# Substitutions in a minibinder for a PadR family regulator

The target is a PadR family transcriptional regulator from Thermofilum sp.

Target sequence: MHEHEHEFGEGPPFELPPPHGHPPFKHCGPPHWPPPIWAPQVRGLLHVAVLKLLKEQPLHGSEIQRVLKERFGFEVSGPAVYGTLKKLEAFGFVVATWDTSGSGPARRVYRITEEGLEYLQKVTEKLARLRSFIEKLVA

Starting binder: MLDKLSKEEKREMVAILFVLFLVSILFNLALKGSEEEREEAKKLMRDLLDDDDSDEKLKEYFEKNDDEESKKQKKKYEKYRKFIE

This is the structural model for those sequences.
């Protein structure tokens, strides 16, 4: 979302601060779709899942959304994937280049960096400890 | 605020916030568990916060960041710390 405040037509409702939470009254379309009940957990794992896919091969943004659903069952919106990719790029965990090798229009291809691989290894190790605990709970 | 941080500092921030995320998952699982499962969750929460000085780094992060999102995360962090005392 926005944050922001920059400058907008429309997208802007948003600067008018979102209709505040004044539940009875909203001018723009629904200001926020309520997230699924487990959305915080999905958001916390989304960047890890994206890095894991990019460790296997470089991908275009649209492919990432599709493969997240197919491989992990993550049903996330395109804007959420795009926002995650922007953050990962800003932190130096991925880089993007233009791929013009196909017959269609050029597409941004995302690749994991050495820093991204190092981070992924560390967080995967911590996730394995959580997995072990969960296995005890369900056994 | 992120504009003032080096890339390495930004990566460290992401890593410690991920630890806080894992701790939040364990907290919620512990609330549904038996007494024994709750104590196991607390031990793992303490272990995760001890790794790589994550607890100390989280305290430093919250001292430097007081925007609304950081305040919400700090409140959760303080709750989790009290839970695992």

Every structure and outcome here is computed, and none comes from a binding experiment.

## Along binder helix 1

Step 1. Binder Leu22 rests against target Lys126, and binder Leu29 against target Phe133, Ile134 and Leu137. What does L22A + L29E do?

Prediction: The modelled interface deteriorates sharply. Ala22 touches target Leu130, Glu29 keeps only Leu137, and salt bridges to target Lys126 disappear. Shrinking one leucine while putting charge on a hydrophobic patch probably weakens packing. Substitutions carry forward only after an improvement, so the start remains the best design so far.

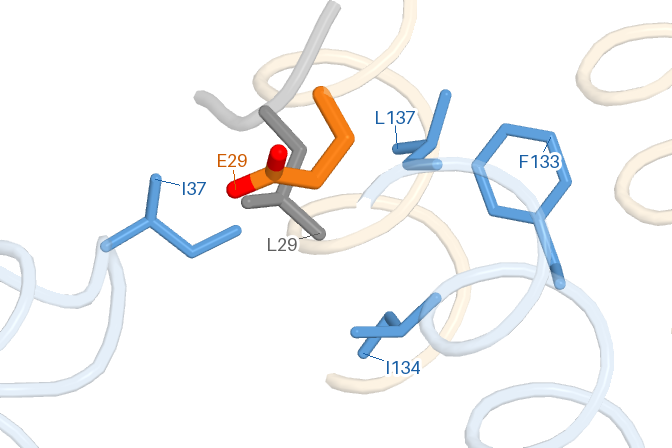
L29E near target Phe133, Ile134 and Leu137, with the old side chain gray, the new one orange and target residues blue. The close-ups each come from a single predicted structure, whose polar contacts are dashed; the text counts only contacts that most of the models share.

Step 2. Binder Arg11 hydrogen-bonds to the backbone of target Phe91 and touches Phe93 and Glu115. Binder Glu37 and Ala41 meet target Leu137 and Phe133, respectively. How does R11K + E37I + A41F fare?

Prediction: A large deterioration follows, leaving no reliable binding arrangement. Phenylalanine may be too bulky at position 41, though its effect is not isolated.

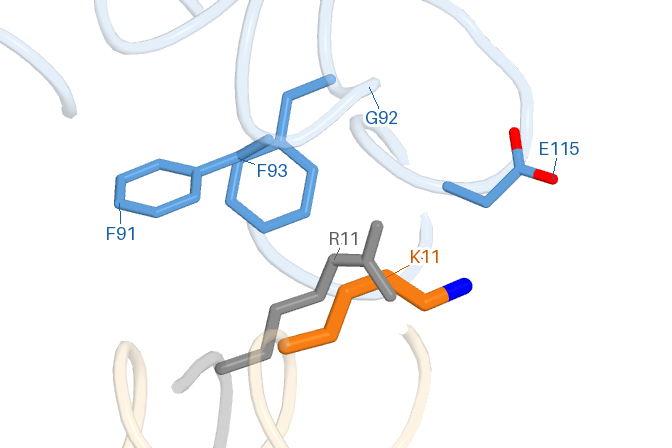
R11K beside target Phe91, Phe93 and Glu115.

Step 3. Binder Lys10 touches target Phe91, and binder Leu22 touches target Lys126. What follows from K10M + L22M?

Prediction: The modelled interface deteriorates. Both contacts survive and Met22 also reaches target Leu127 as the binder shifts, so the contacts do not explain the decline.

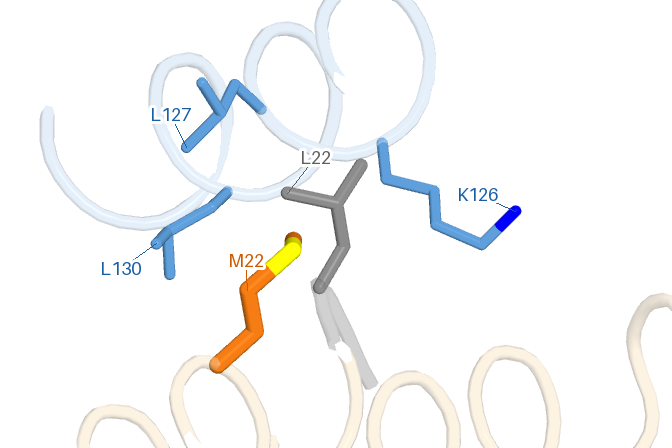
L22M with target Lys126, Leu127 and Leu130.

Step 4. Binder Phe18 nestles among target Leu45, His47, Val48, Val123 and Leu127. Binder Phe21 covers target Gln41, Gly44 and Leu45, and binder Ala41 meets target Phe133. What about F18Q + F21V + A41L?

Prediction: The modelled interface deteriorates severely, and the binder's placement becomes uncertain. Polar glutamine in a largely hydrophobic pocket is one plausible cause.

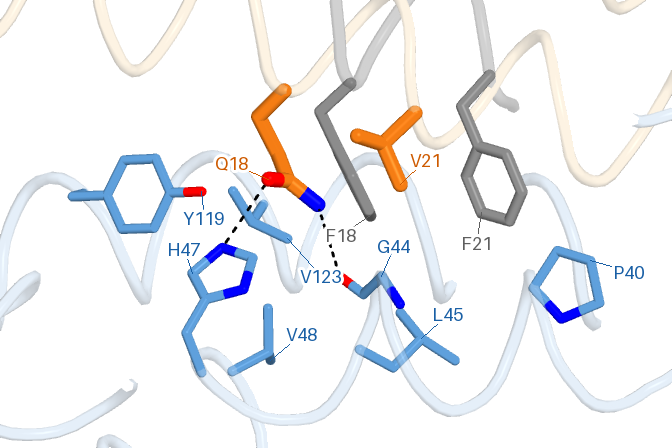
F18Q + F21V near target Gly44, Leu45, His47 and Val48.

Step 5. Binder Val14 sits against target Phe91, Phe93 and Tyr119, while binder Asp51 forms salt bridges with target Lys126 and Arg129. What is the effect of V14M + D51W?

Prediction: There is a steep deterioration. Met14 trades target Tyr119 for His47. Trp51 lies against target Lys122 and Lys126, but the salt bridges from binder positions 51 and 52 vanish. Lost charge pairing and crowding at position 14 may both contribute.

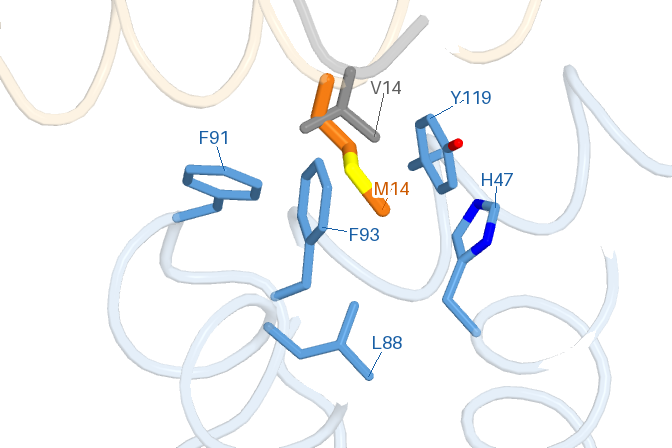
V14M among target His47, Phe91, Phe93 and Tyr119.

## The hydrophobic middle

Step 6. Binder Phe18 fills the pocket around target Val48, and binder Leu29 spans target Phe133, Ile134 and Leu137. How does F18W + L29F compare?

Prediction: The modelled interface deteriorates greatly. Trp18 keeps the pocket contacts, but Phe29 retains only Leu137, and binder Phe21 loses target Leu45. The larger rings probably fit less snugly.

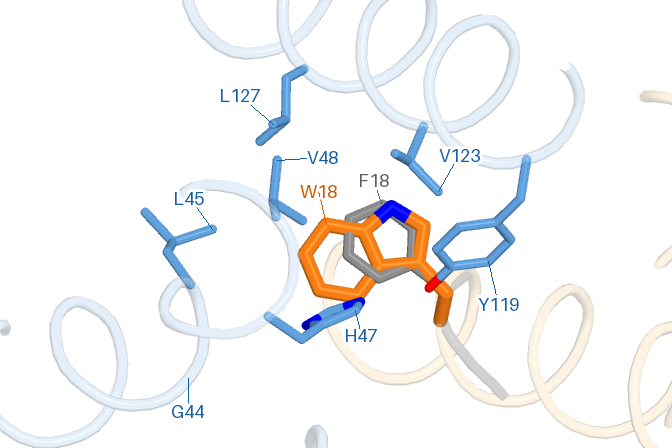
F18W near target Leu45, Val48 and Leu127, with the old binder overlaid on the new pose.

Step 7. Binder Phe21 lies over target Gln41, Gly44 and Leu45, whereas binder Asp47 only grazes target Arg129. What does F21V + D47N bring?

Prediction: It makes the modelled interface deteriorate. Val21 touches target Phe14 and Gly44, and Asn47 hydrogen-bonds to Arg129. Altered packing or the loss of negative charge near that arginine could be responsible.

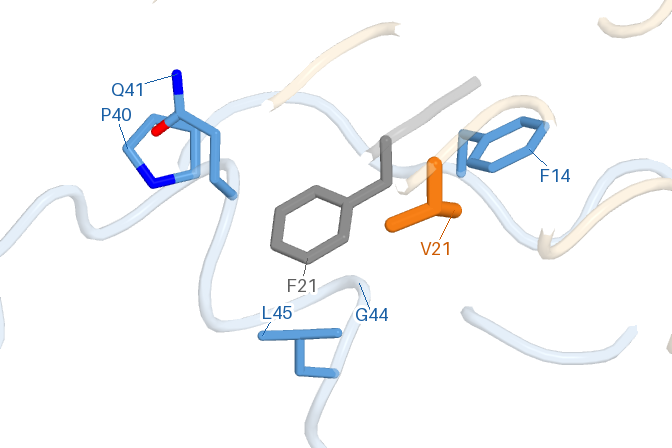
F21V with target Phe14, Gln41, Gly44 and Leu45.

Step 8. With binder Phe18 in its pocket and binder Glu40 against target Phe133, what happens on making F18M + E40W?

Prediction: The deterioration is large, and no dependable model of the complex emerges. Flexible methionine may replace the ring poorly, or tryptophan may crowd Phe133.

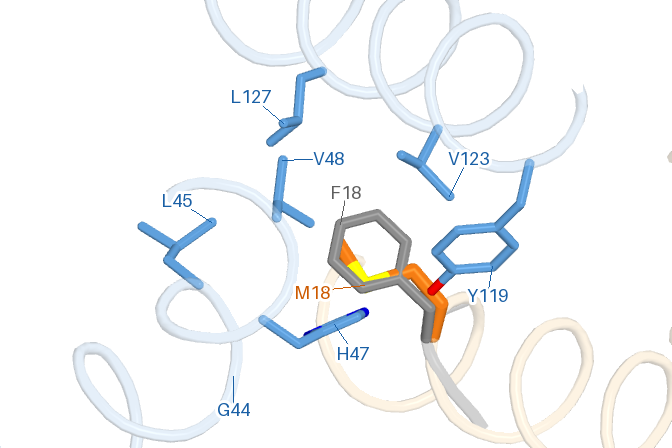
F18M overlaid on the earlier pose, near target Leu45, Val48 and Val123.

Step 9. Binder Leu22 contacts target Lys126, and binder Leu29 the patch around target Ile134. Where does L22S + L29I lead?

Prediction: The modelled interface deteriorates markedly. In a shifted pose, Ser22 only brushes target Leu130, Ile29 hardly reaches its patch, and binder Asp51 loses its bridge to Lys126. Leucine's reach and shape seem to matter at one or both sites.

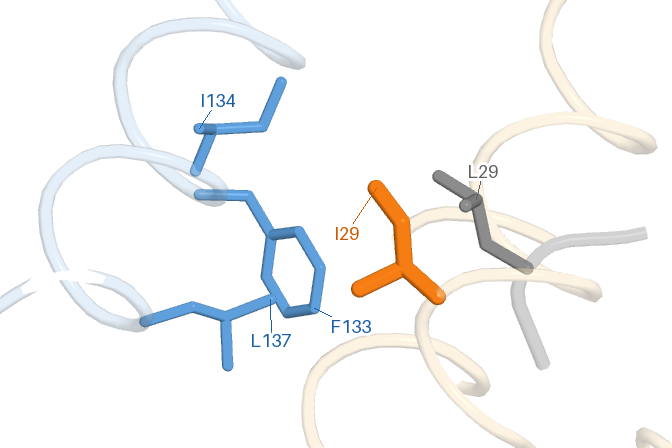
L29I facing target Phe133, Ile134 and Leu137.

## Binder helix 2 and the following loop

Step 10. Binder Glu40 touches target Phe133, binder Leu48 touches target Lys126, and binder Asp51 pairs with target Lys126 and Arg129. What does E40D + L48F + D51E do?

Prediction: The modelled interface improves, making this the best design so far. Asp40 keeps Phe133 and adds a salt bridge to target Lys136, while Phe48 lies against both Lys126 and Arg129. Glu51 retains its bridges but approaches the like-charged target Glu125, and binder Asp52 loses its bridge to Lys126. The added charge pairing and broader packing along long basic side chains probably outweigh those costs.

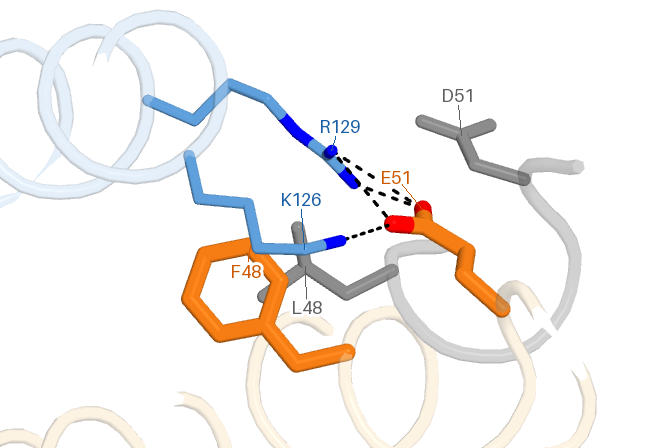
L48F + D51E beside target Lys126 and Arg129.

Step 11. Binder Asp3 has no lasting contact with the target, while binder Ala41 faces target Phe133. How does D3N + A41D fare?

Prediction: The modelled interface deteriorates sharply. The binder docks differently, and neither new residue holds a contact. A carboxylate is probably costly to bury against Phe133.

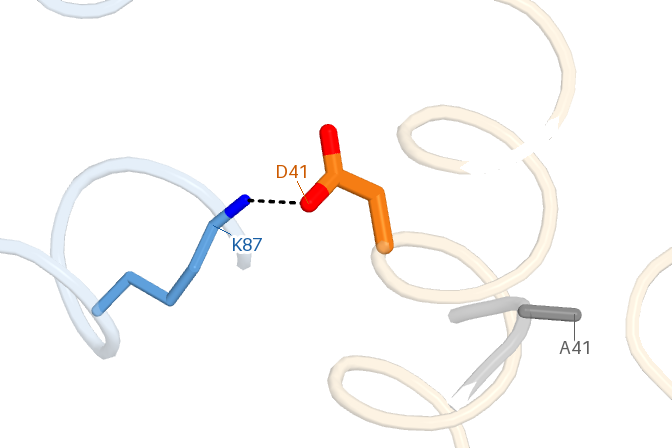
A41D with target Lys87, the old binder superimposed on the new pose.

## Binder helix 1 and the interface rim

Step 12. Binder Leu26 leans on target Leu130 and Phe133, while binder Met13 and Ser24 lack consistent partners. What follows from M13F + S24T + L26Q?

Prediction: A severe deterioration leaves the binder without a trustworthy placement. Making position 26 polar is a likely contributor.

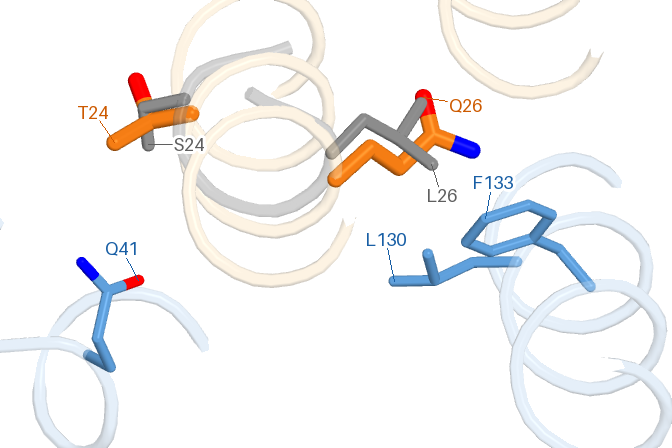
S24T + L26Q overlaid on the earlier pose, near target Gln41, Leu130 and Phe133.

Step 13. Binder Phe21 covers target Gln41, Gly44 and Leu45, but binder Ser24 and Glu69 make no regular contact. What about F21G + S24G + E69A?

Prediction: The modelled interface holds about level, and the substitutions are not kept. None of the new residues engages the target steadily. However, the binder shifts, bringing its Lys7 onto target Phe91 and its Asp52 into a salt bridge with target Lys122. These contacts may offset the missing ring.

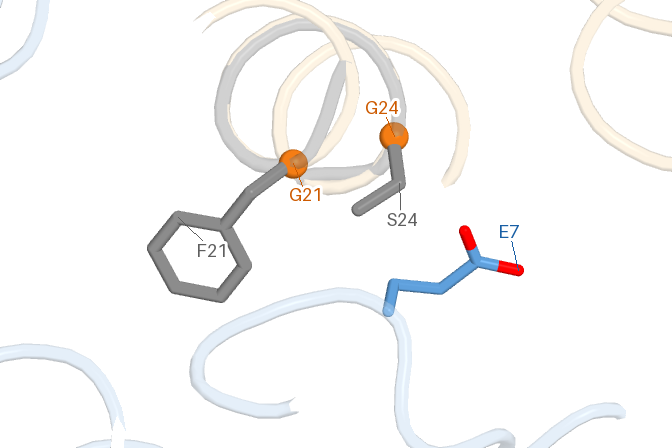
F21G + S24G with target Glu7, the old binder overlaid on the new pose.

Step 14. Binder Val14 meets target Phe91, Phe93 and Tyr119, and binder Glu37 meets target Leu137. What is the effect of V14A + E37N?

Prediction: With this pair the modelled interface improves, and both substitutions join the best design so far. Ala14 and Asn37 keep the same partners. As the pose shifts, binder Leu2 reaches target Ala90 and Phe91, and binder Lys7 pairs with target Glu115. Binder Arg11 releases Phe91, and binder Ala15 releases Tyr119. The smaller alanine may let helix 1 resettle against the aromatic cluster, although neither substitution is tested alone.

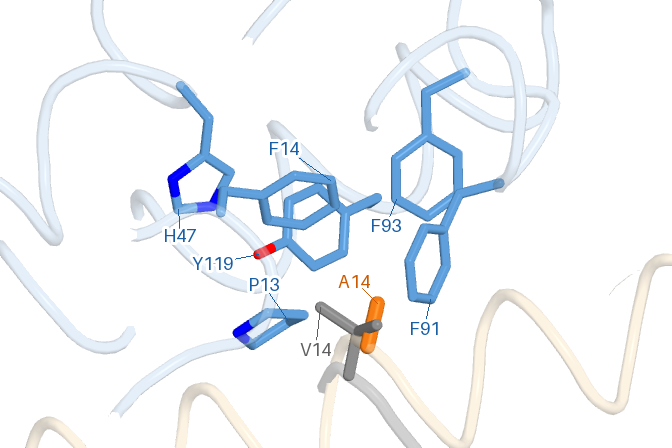
V14A among target His47, Phe91, Phe93 and Tyr119.

Step 15. Binder Leu2 now touches target Ala90 and Phe91, binder Leu26 touches target Leu130 and Phe133, and binder Lys72 has no stable partner. How does L2Q + L26Q + K72R compare?

Prediction: The modelled interface deteriorates greatly. The binder shifts, Gln2 disengages, Gln26 keeps only Phe133, and binder Ala14 loses target Tyr119. Polar amides probably stand in poorly for leucine on these nonpolar surfaces.

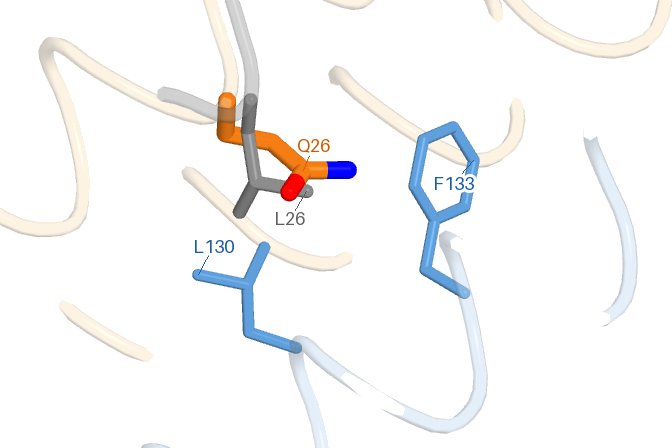
L26Q beside target Leu130 and Phe133.

Step 16. Binder Leu17 makes no persistent contact, unlike binder Leu26 on target Leu130 and Phe133. What does L17T + L26G bring?

Prediction: It brings a large deterioration. Neither new residue holds a contact, and the shift takes binder Val19 off target Lys126, although binder Leu44 gains Leu130. Glycine removes hydrophobic bulk, and both substitutions may loosen the helix.

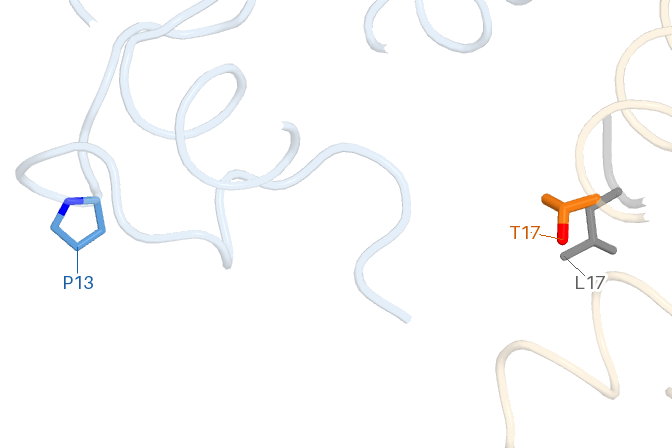
L17T with target Pro13.

Step 17. Binder Leu2 rests on target Ala90 and Phe91, and binder Asn37 on target Leu137. Where does L2M + N37L lead?

Prediction: The modelled interface deteriorates. Leu37 adds target Phe133, but the binder shifts and Met2 finds no steady partner. Salt bridges from binder Lys7 and Arg11 to target Glu115 and Glu118 also break. Losses near the binder's N-terminus probably outweigh the extra packing.

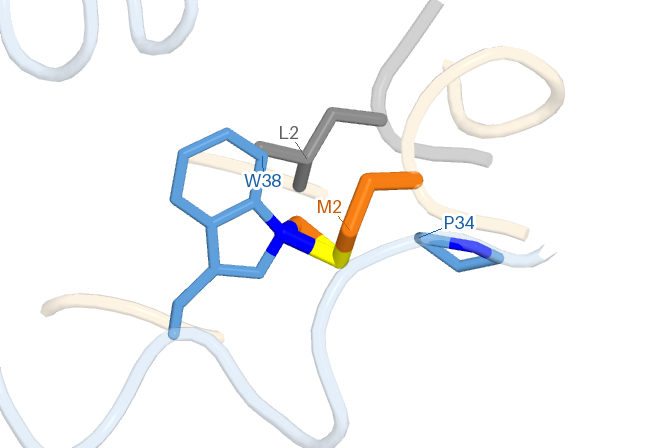
L2M with target Pro34 and Trp38, the old binder superimposed on the new pose.

## The whole interface

The best design overall carries V14A + E37N + E40D + L48F + D51E. Its modelled interface improves on the start and is predicted with confidence.

Final binder: MLDKLSKEEKREMAAILFVLFLVSILFNLALKGSEENREDAKKLMRDFLDEDDSDEKLKEYFEKNDDEESKKQKKKYEKYRKFIE

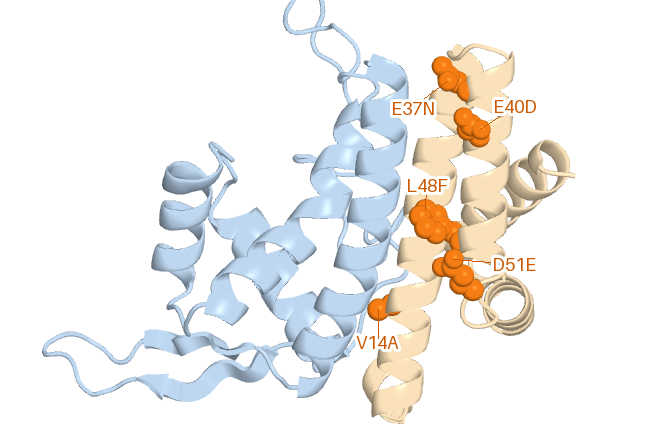
The final complex, with the target pale blue, the binder pale orange and substituted side chains as orange spheres.

The predictions favor a hydrophobic stripe on binder helix 1: phenylalanine at 18 for the pocket around target Val48 and Val123, and leucines at 22, 26 and 29 along the target helix from Lys126 to Leu137. Alanine at 14 and leucine at 2 suit the region around target Phe91, while the ring at binder position 21 appears dispensable in at least one context.

Around that stripe, they favor acidic binder residues at 40 and 51 for target Lys136, Lys126 and Arg129, together with phenylalanine at 48, asparagine at 37 and a small alanine at 41. Because every step combines substitutions, these preferences are inferences. The predictions disfavor polar or shortened replacements for the stripe's leucines, larger rings at 18 and 29, bulk or charge at 41, and loss of the acid at 51.